# Side-chain swaps in a nanobody against a SnoaL-like domain-containing protein

Target, a SnoaL-like domain-containing protein: MEKKIEKVRQFYTALAQGDFETVGALLSDDLVWHQPGQGALSGTYNGKQNVFAHLERMAQLSNGTFAIDQVDYVTDNGNLVAAAIAFAVSANGHSIEMKGVDLFNFENGFIKKVWLFSERIEEESRFWTALAQGC

Starting nanobody, numbered sequentially along the chain: QVQLVESGGGLVQAGGSLRLSCAASGSTDSILLMGWYRQAPGKQRDFLAVILGQVFIRYADSVKGRFTISRDNAKNTAYLQMNSLKVEDTAVYYCAAMLLTPDLPMYWGQGTQVTVSS

Folding the sequences together gives this model.
């Protein structure tokens, strides 16, 4: 519904501002987060603690430059919310910029599952692998 | 368990500067991030700044360019340098820390008063 759409917009605003108290309040404790592709960060992260550890690793590898630059639209279907976004990251002489879709599943008013989709997933996978390898 | 103690608040003229400190003690190895918030009389507590992992630093729009967060991990201390202070910056300033443990608990200091006079 519209409240779920507002919560997803709040998630992006809080994340962009670094307001992790608000980010954490929107997520369920048993959150499942699906990072796409076959790169160094790709996979499934179970539980809010592991997701925040994952976010910390992304911040470290990207030297704090990862940003969602645009939230184009946010739309819903029942308990699912889809957001069309664009993101950019630039670190260690590497940079990518591309569109994506983030899919959120709500349960009891909290974000319970997240699937991230990247426009050019093979390029993104190589990017994170290069950063993880120090290249 | 983490305990946070703020210091450095006080009375300052508009246009002046203050530097706040927040010393952390206890289970400090588990600290994921430290941040600063403030609460003006009759208002909700507002986010100001965060530092995560030394490299991820972000600010609320209202203080961007005027306030600077930093952290000394060896001393387990976060700082907030506040420049070009305005009367609307008058508030109680709170330090916060989030631990990377189950439940991701947030701990808060008791706050330090900052009063900006015209």
């Amino acid at each position: 519904m519209e409240k779920k759409i507002e919560k997803v917009r709040q998630f992006y605003t809080a994340l962009a501002q670094g307001d992790f108290e608000t980010v954490g309040a929107l997520l369920s404790d048993d959150l499942v987060w699906h990072q796409p592709g076959q790169g160094a960060l790709s996979g499934t992260y179970n539980g809010k603690q592991n997701v925040f550890a994952h976010l910390e690793r992304m911040a470290q590898l990207s030297n704090g430059t990862f940003a969602i630059d645009q939230v184009d639209y946010v739309t819903d279907n029942g308990n699912l919310v889809a957001a069309a976004i664009a993101f950019a990251v630039s670190a260690n002489g590497h940079s990518i910029e591309m569109k994506g879709v983030d899919l959120f599943n709500f349960e009891n008013g909290f974000i319970k599952k997240v699937w991230l989709f990247s426009e050019r997933i093979e390029e993104e996978s190589r990017f994170w692998t290069a950063l993880a390898q120090g290249c | 368990q983490v305990q946070l103690v703020e210091s450095g608040g006080g009375l300052v003229q508009a246009g002046g500067s203050l530097r706040l400190s927040c010393a952390a003690s206890g289970s400090t190895d588990s600290i994921l991030l430290m941040g600063w918030y403030r609460q003006a009389p009759g208002k909700q507590r507002d986010f100001l700044a965060v530092i995560l992992g030394q490299v991820f630093i972000r600010y609320a729009d209202s203080v961007k360019g005027r306030f600077t967060i930093s952290r000394d991990n060896a001393k387990n201390t976060a700082y907030l340098q506040m420049n070009s202070l305005k009367v609307e910056d008058t508030a109680v300033y709170y330090c916060a820390a989030m631990l990377l443990t189950p439940d991701l608990p947030m701990y808060w200091g008791q706050g330090t008063q900052v009063t900006v006079s015209s």

All structures and binding outcomes described here were predicted by computation, and none was measured.

Trial 1. R58K/L104M was applied to the starting design. In CDR2, R58 lay against target Q17 and G18 and hydrogen-bonded to the backbone of target G64 and F66; in CDR3, L104 rested on target K48, Q49 and F52. The variant ranked far lower. M104 kept the leucine's partners, and K58 still met Q17 and G18 but made no backbone hydrogen bonds. Lysine preserves the charge without arginine's broad array of hydrogen-bond donors, which may explain the drop.

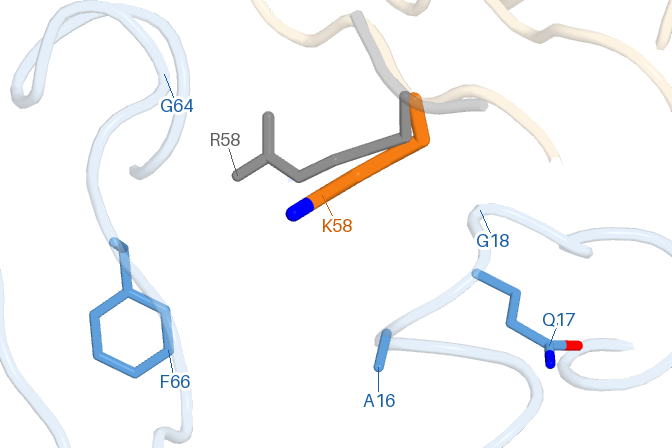
R58K near target Q17, G18, G64 and F66, with the old side chain gray, the new one orange and target residues blue. Each close-up shows one of several predicted models, with close polar atoms joined by dashes; some don't hold up in repeat predictions, and the text doesn't count them.

Trial 2. L52M/L104M changed the CDR2 leucine that touched target F20 and E56, along with the leucine on target K48, Q49 and F52. This design ranked higher and became the running best. Both methionines kept those partners, while binder F56 gained contact with target G18 and R58 lost its bond to target F66. Flexible methionines may fit these aromatic surfaces more closely, though neither swap was isolated. The presence of M104 here pointed to R58K as the liability in trial 1.

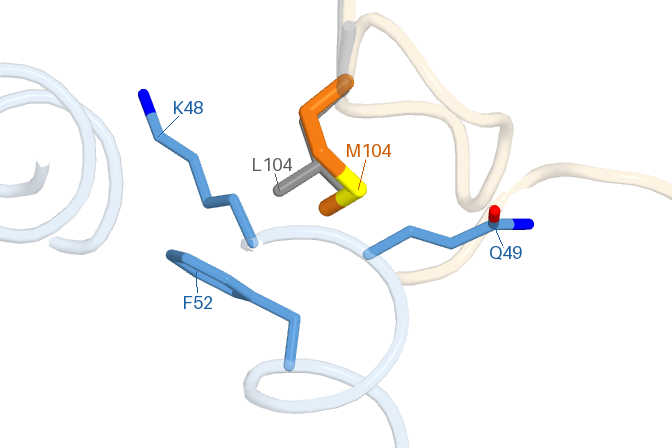
L104M beside target K48, Q49 and F52.

Trial 3. V55T/M104W replaced a CDR2 valine touching target N63 and the methionine on target K48, Q49 and F52. It was far inferior by the score, and the nanobody could not be placed with confidence. Tryptophan may have been too bulky for that helix face, or threonine's hydroxyl may have spoiled a nonpolar contact.

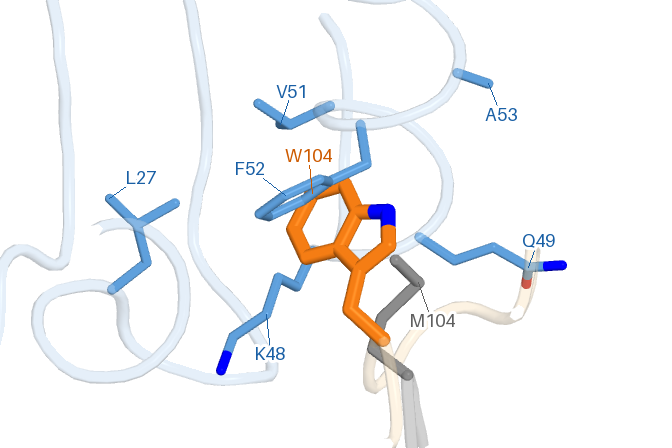
M104W laid onto the earlier design's pose, near target K48, Q49, F52 and A53.

Trial 4. In R58N/L100N, the arginine had contacted target Q17, G18 and the G64 backbone. L100, in CDR3, had covered target Q49, F52 and A53 and bonded to Q49 through its own backbone. The pair ranked far below the running best, with no reliable binding geometry. Asparagine probably lacked the reach of arginine at one site and the nonpolar surface of leucine at the other.

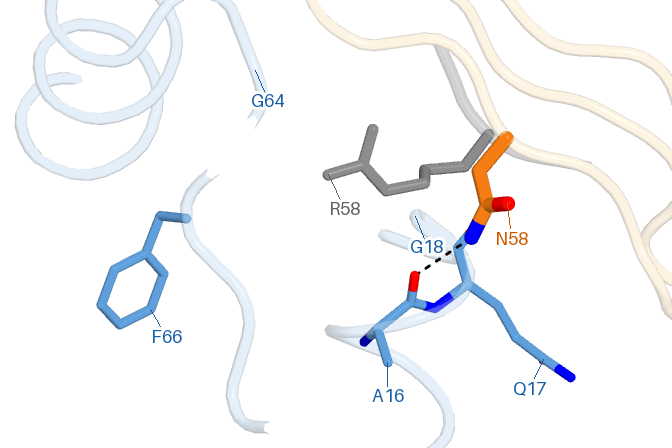
R58N near target Q17, G18, G64 and F66.

Trial 5. R58H/M98I altered the same arginine, which linked target Q17 and G18 with G64, and a CDR3 methionine lying on target F20 and F52. The result was much inferior by the score, and its placement was uncertain. Histidine is shorter than arginine and mostly neutral, while isoleucine branches close to the backbone and may not have reached both rings.

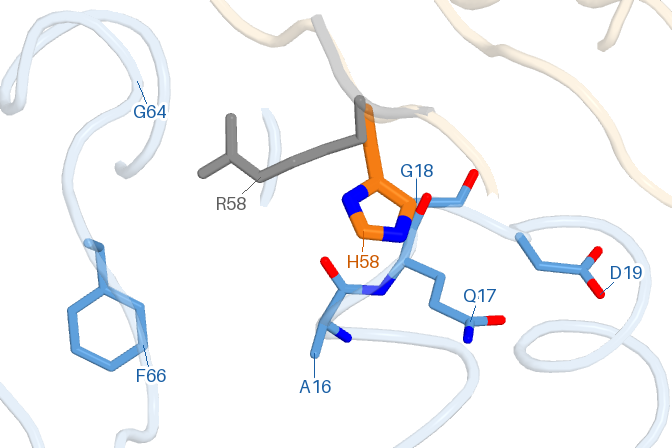
R58H laid onto the earlier design's pose, near target Q17, G18 and G64.

Trial 6. M52H/R58H put histidines in place of the methionine on target F20 and E56 and the arginine at target Q17, G18 and G64. It ranked far lower, and no dependable complex emerged. A rigid polar ring may be a poor substitute for methionine against F20, but the loss of R58 was again a plausible cause.

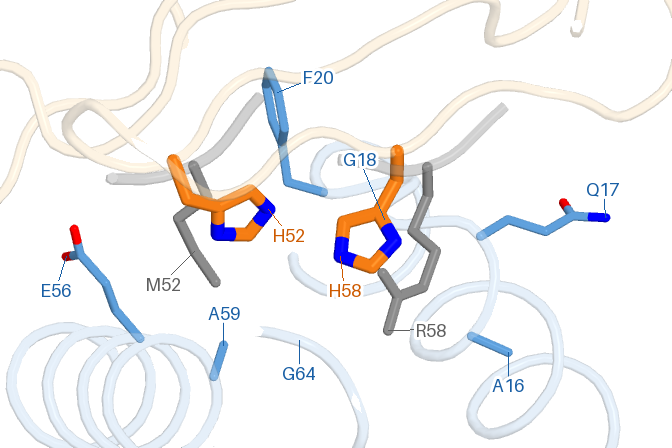
M52H/R58H among target Q17, G18, F20, E56 and G64.

Trial 7. L33V/T101S shortened a CDR1 leucine on target F20 and a CDR3 threonine that only grazed target Q49. The variant was superior by the score, so both swaps joined the running best. V33 stayed on F20 and S101 remained peripheral. Binder V50 now reached F20 too, R58 bonded to the backbone of target A16, and L100 lost target F52. The smaller valine may have let its neighbors settle around F20, although a contribution from serine could not be excluded.

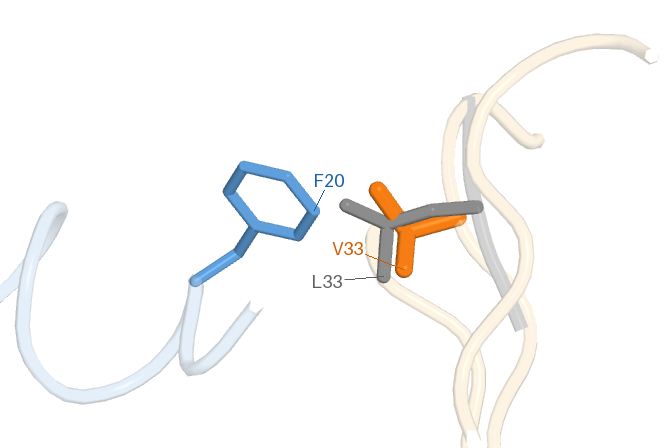
L33V beside target F20.

Trial 8. R58K/L99P exchanged the arginine, now on target Q17 and the A16 backbone, and a CDR3 leucine with no consistent target contact. The design ranked much lower and had no well-defined position on the target. As in trial 1, lysine may have failed to reproduce arginine's hydrogen bonding, though proline could also have altered the loop.

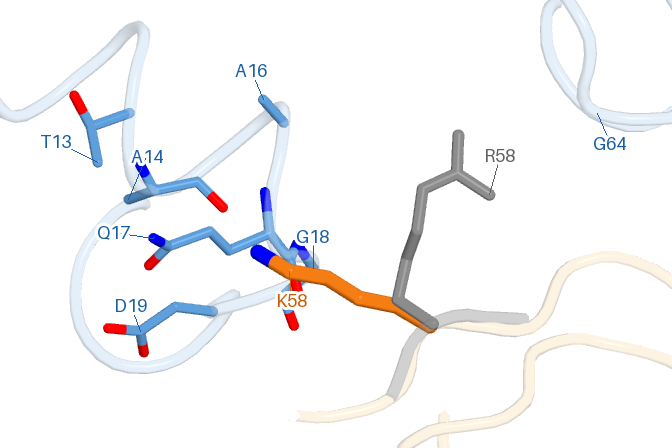
R58K laid onto the earlier design's pose, near target A16, Q17 and G18.

Trial 9. L100H/S101R involved the leucine on target Q49 and A53, whose backbone bonded to Q49, and the serine that brushed Q49. It ranked about level with the running best and was not carried forward. H100 kept the bond and packing with Q49 and added a bond to that residue's backbone, but lost A53; R101 remained marginal. The polar gain may have offset the lost packing.

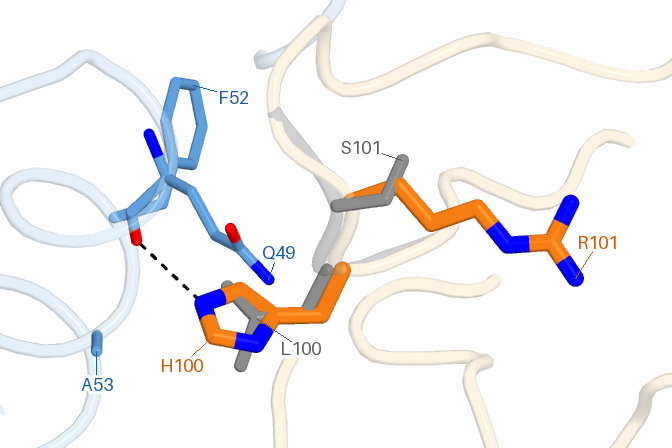
L100H/S101R near target Q49, F52 and A53.

Trial 10. Q54D/L99P changed a CDR2 glutamine that skimmed target Q60 and the leucine at 99, which had no stable partner. It ranked higher and became the running best. Neither new residue held a target contact, but binder V55 gained target A59. The benefit was probably indirect, since aspartate often favors turns and proline restricts backbone motion. The tolerance of P99 also implicated R58K in trial 8.

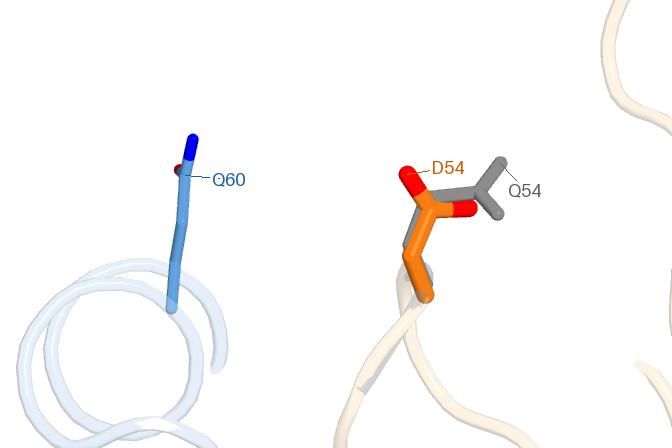
Q54D near target Q60.

Trial 11. L32W/L100N replaced the CDR1 leucine on target F52 and E56 and the CDR3 leucine on target Q49 and A53. By the score, this was far inferior. W32 left F52 and lay on E56, A59 and Q60, while N100 made only glancing contact with A53, E56 and Q60. Binder V55 and F56 both lost target A59, and framework W108 gained target E21. The large indole may have displaced CDR2 from the helix, while asparagine failed to hold Q49.

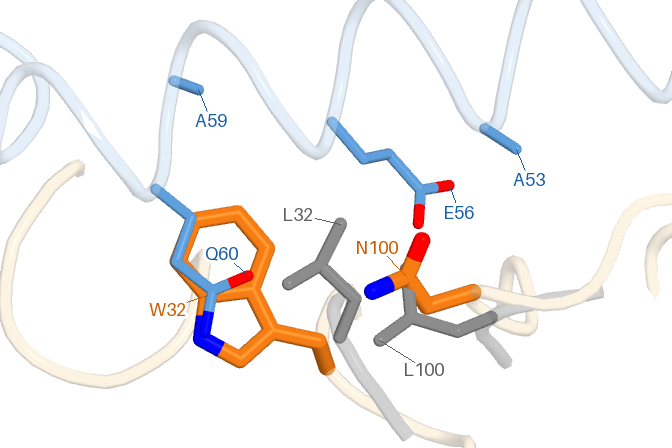
L32W/L100N near target A53, E56, A59 and Q60, with the old binder laid onto the new pose.

Trial 12. V33L/M52L restored the original leucines where valine touched target F20 and methionine touched target F20 and E56. The variant ranked far lower, without a trustworthy docked arrangement. The contacts did not explain this, because the starting design had accommodated both leucines. Their fit may have depended on the other swaps accumulated since.

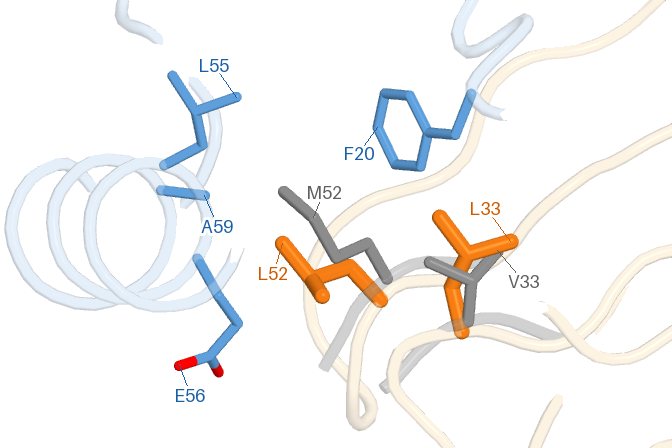
V33L/M52L laid onto the earlier design's pose, near target F20, L55, E56 and A59.

Trial 13. G53D/D103S changed a CDR2 glycine at the edge of target E56 and a CDR3 aspartate in faint contact with target D29 and K48. It was markedly inferior by the score, and the binding mode was unresolved. D53 would bring a negative charge near E56 and restrict a flexible backbone position. Any relief of repulsion between D103 and target D29 was apparently not enough.

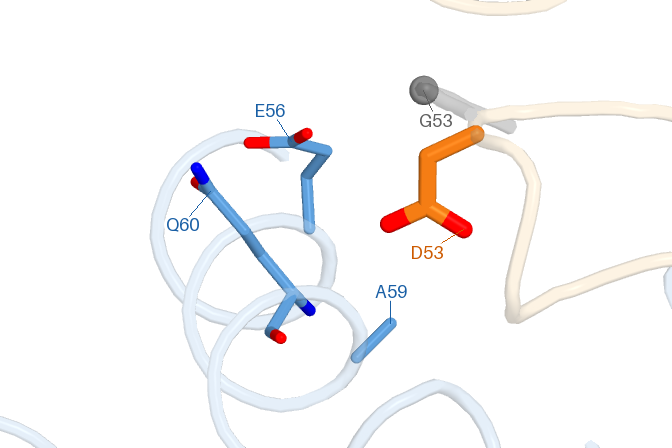
G53D laid onto the earlier design's pose, near target E56, A59 and Q60.

Trial 14. G53P/V55I altered that glycine near target E56 and the valine on target A59 and N63. The pair ranked far lower and gave no convincing complex. Proline cannot adopt many of the backbone angles open to glycine, so it may have distorted CDR2; the larger isoleucine could also have crowded the end of the target helix.

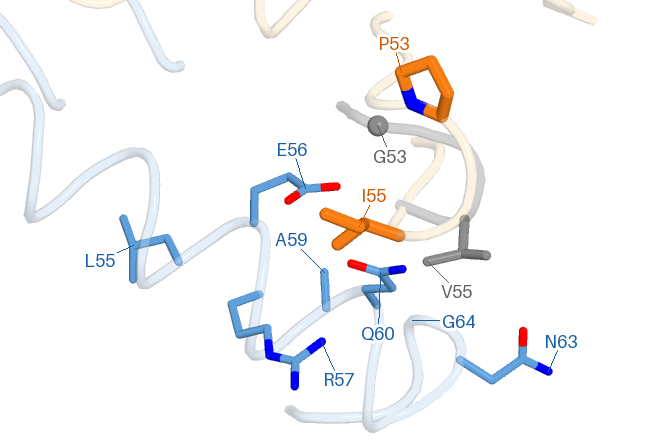
G53P/V55I laid onto the earlier design's pose, near target E56, A59, Q60 and N63.

Trial 15. G53Y/L100V replaced the glycine bordering target E56 and the leucine on target Q49 and A53. It too ranked far below the running best, with an uncertain orientation. Valine may have been too short to cover the helix. However, acidic, cyclic and aromatic replacements of G53 had now all accompanied large drops, suggesting a need for glycine's small size or backbone freedom.

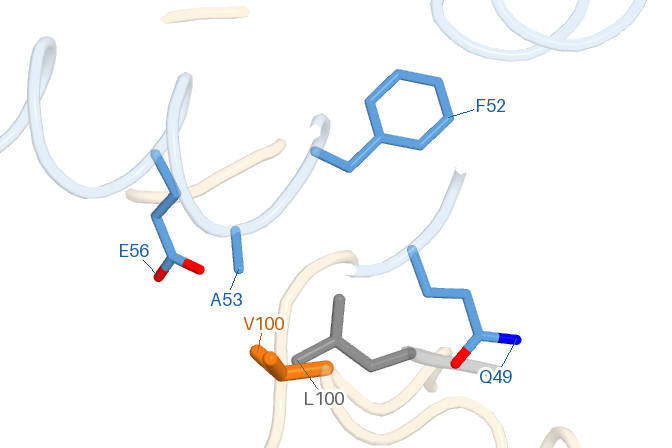
L100V near target Q49, F52, A53 and E56.

Trial 16. M52R/F56G exchanged the methionine on target F20 and E56 and the CDR2 phenylalanine on target G18, F20 and A59. The design was far inferior by the score and could not be positioned reliably. Arginine might in principle pair with E56, but it put a charge beside F20, and glycine removed an entire ring from the same patch. Both probably disrupted nonpolar packing.

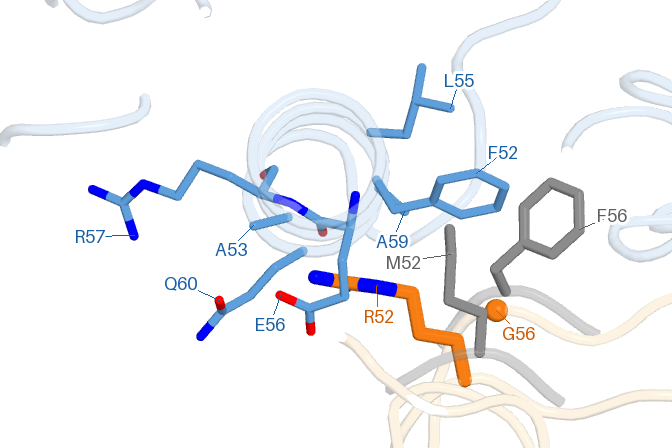
M52R/F56G laid onto the earlier design's pose, near target F52, L55, E56 and A59.

Trial 17. F56Y/D103F changed the phenylalanine on target G18, F20 and A59 and the aspartate loosely adjoining target D29 and K48. It ranked far lower, and the model settled on no clear placement. The tyrosine hydroxyl may have lacked room or a partner, while F103 put a nonpolar ring beside charged residues. Their effects could not be separated.

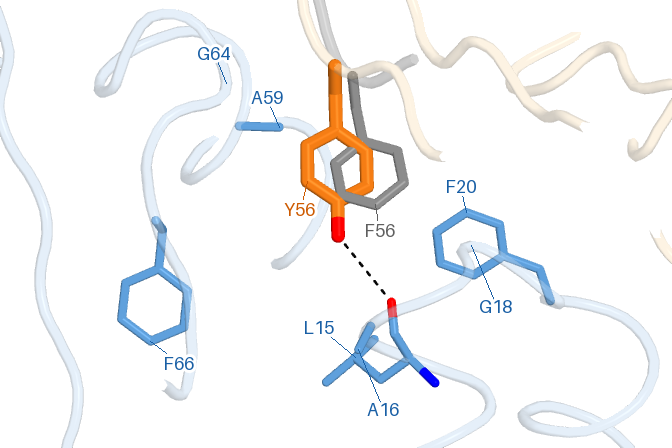
F56Y near target L15, G18, F20, A59 and F66.

The best design overall was that of trial 10, carrying L33V/L52M/Q54D/L99P/T101S/L104M. It ranked far higher than the starting nanobody, and its interface was predicted with confidence.

Final sequence: QVQLVESGGGLVQAGGSLRLSCAASGSTDSILVMGWYRQAPGKQRDFLAVIMGDVFIRYADSVKGRFTISRDNAKNTAYLQMNSLKVEDTAVYYCAAMPLSPDMPMYWGQGTQVTVSS

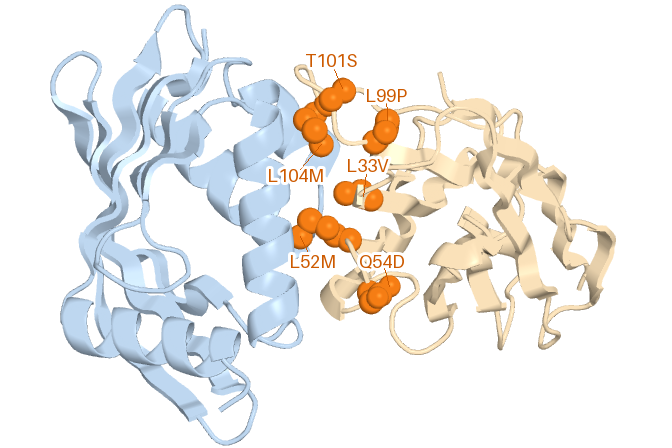
The final complex, with the target pale blue, the binder pale orange and side chains that differ from the start as orange spheres.

The predictions favor a binder that covers target F20 and F52 with closely fitted nonpolar side chains. Around F20, these were V33, M52, F56 and M98; around F52, they were L32, M98 and M104. At the margins, binder V50 met target G18, V55 met A59 and N63, and M106 met E21. Position 100 suited leucine against target Q49 and A53, with histidine a comparable option alongside R101. The target backbone near A16 and Q17 appeared to call for arginine at binder position 58, since every variant replacing it ranked far lower. Glycine was preferred at 53, and the pairing of D54 with P99 helped without direct contact.

The predictions argue against tryptophan at binder positions 32 or 104, asparagine or valine at 100, polar or charged replacements at 52 and 56, and loss of R58 or G53. Because every swap was tested with a partner, these preferences remain inferences, best supported where several different replacements gave the same result.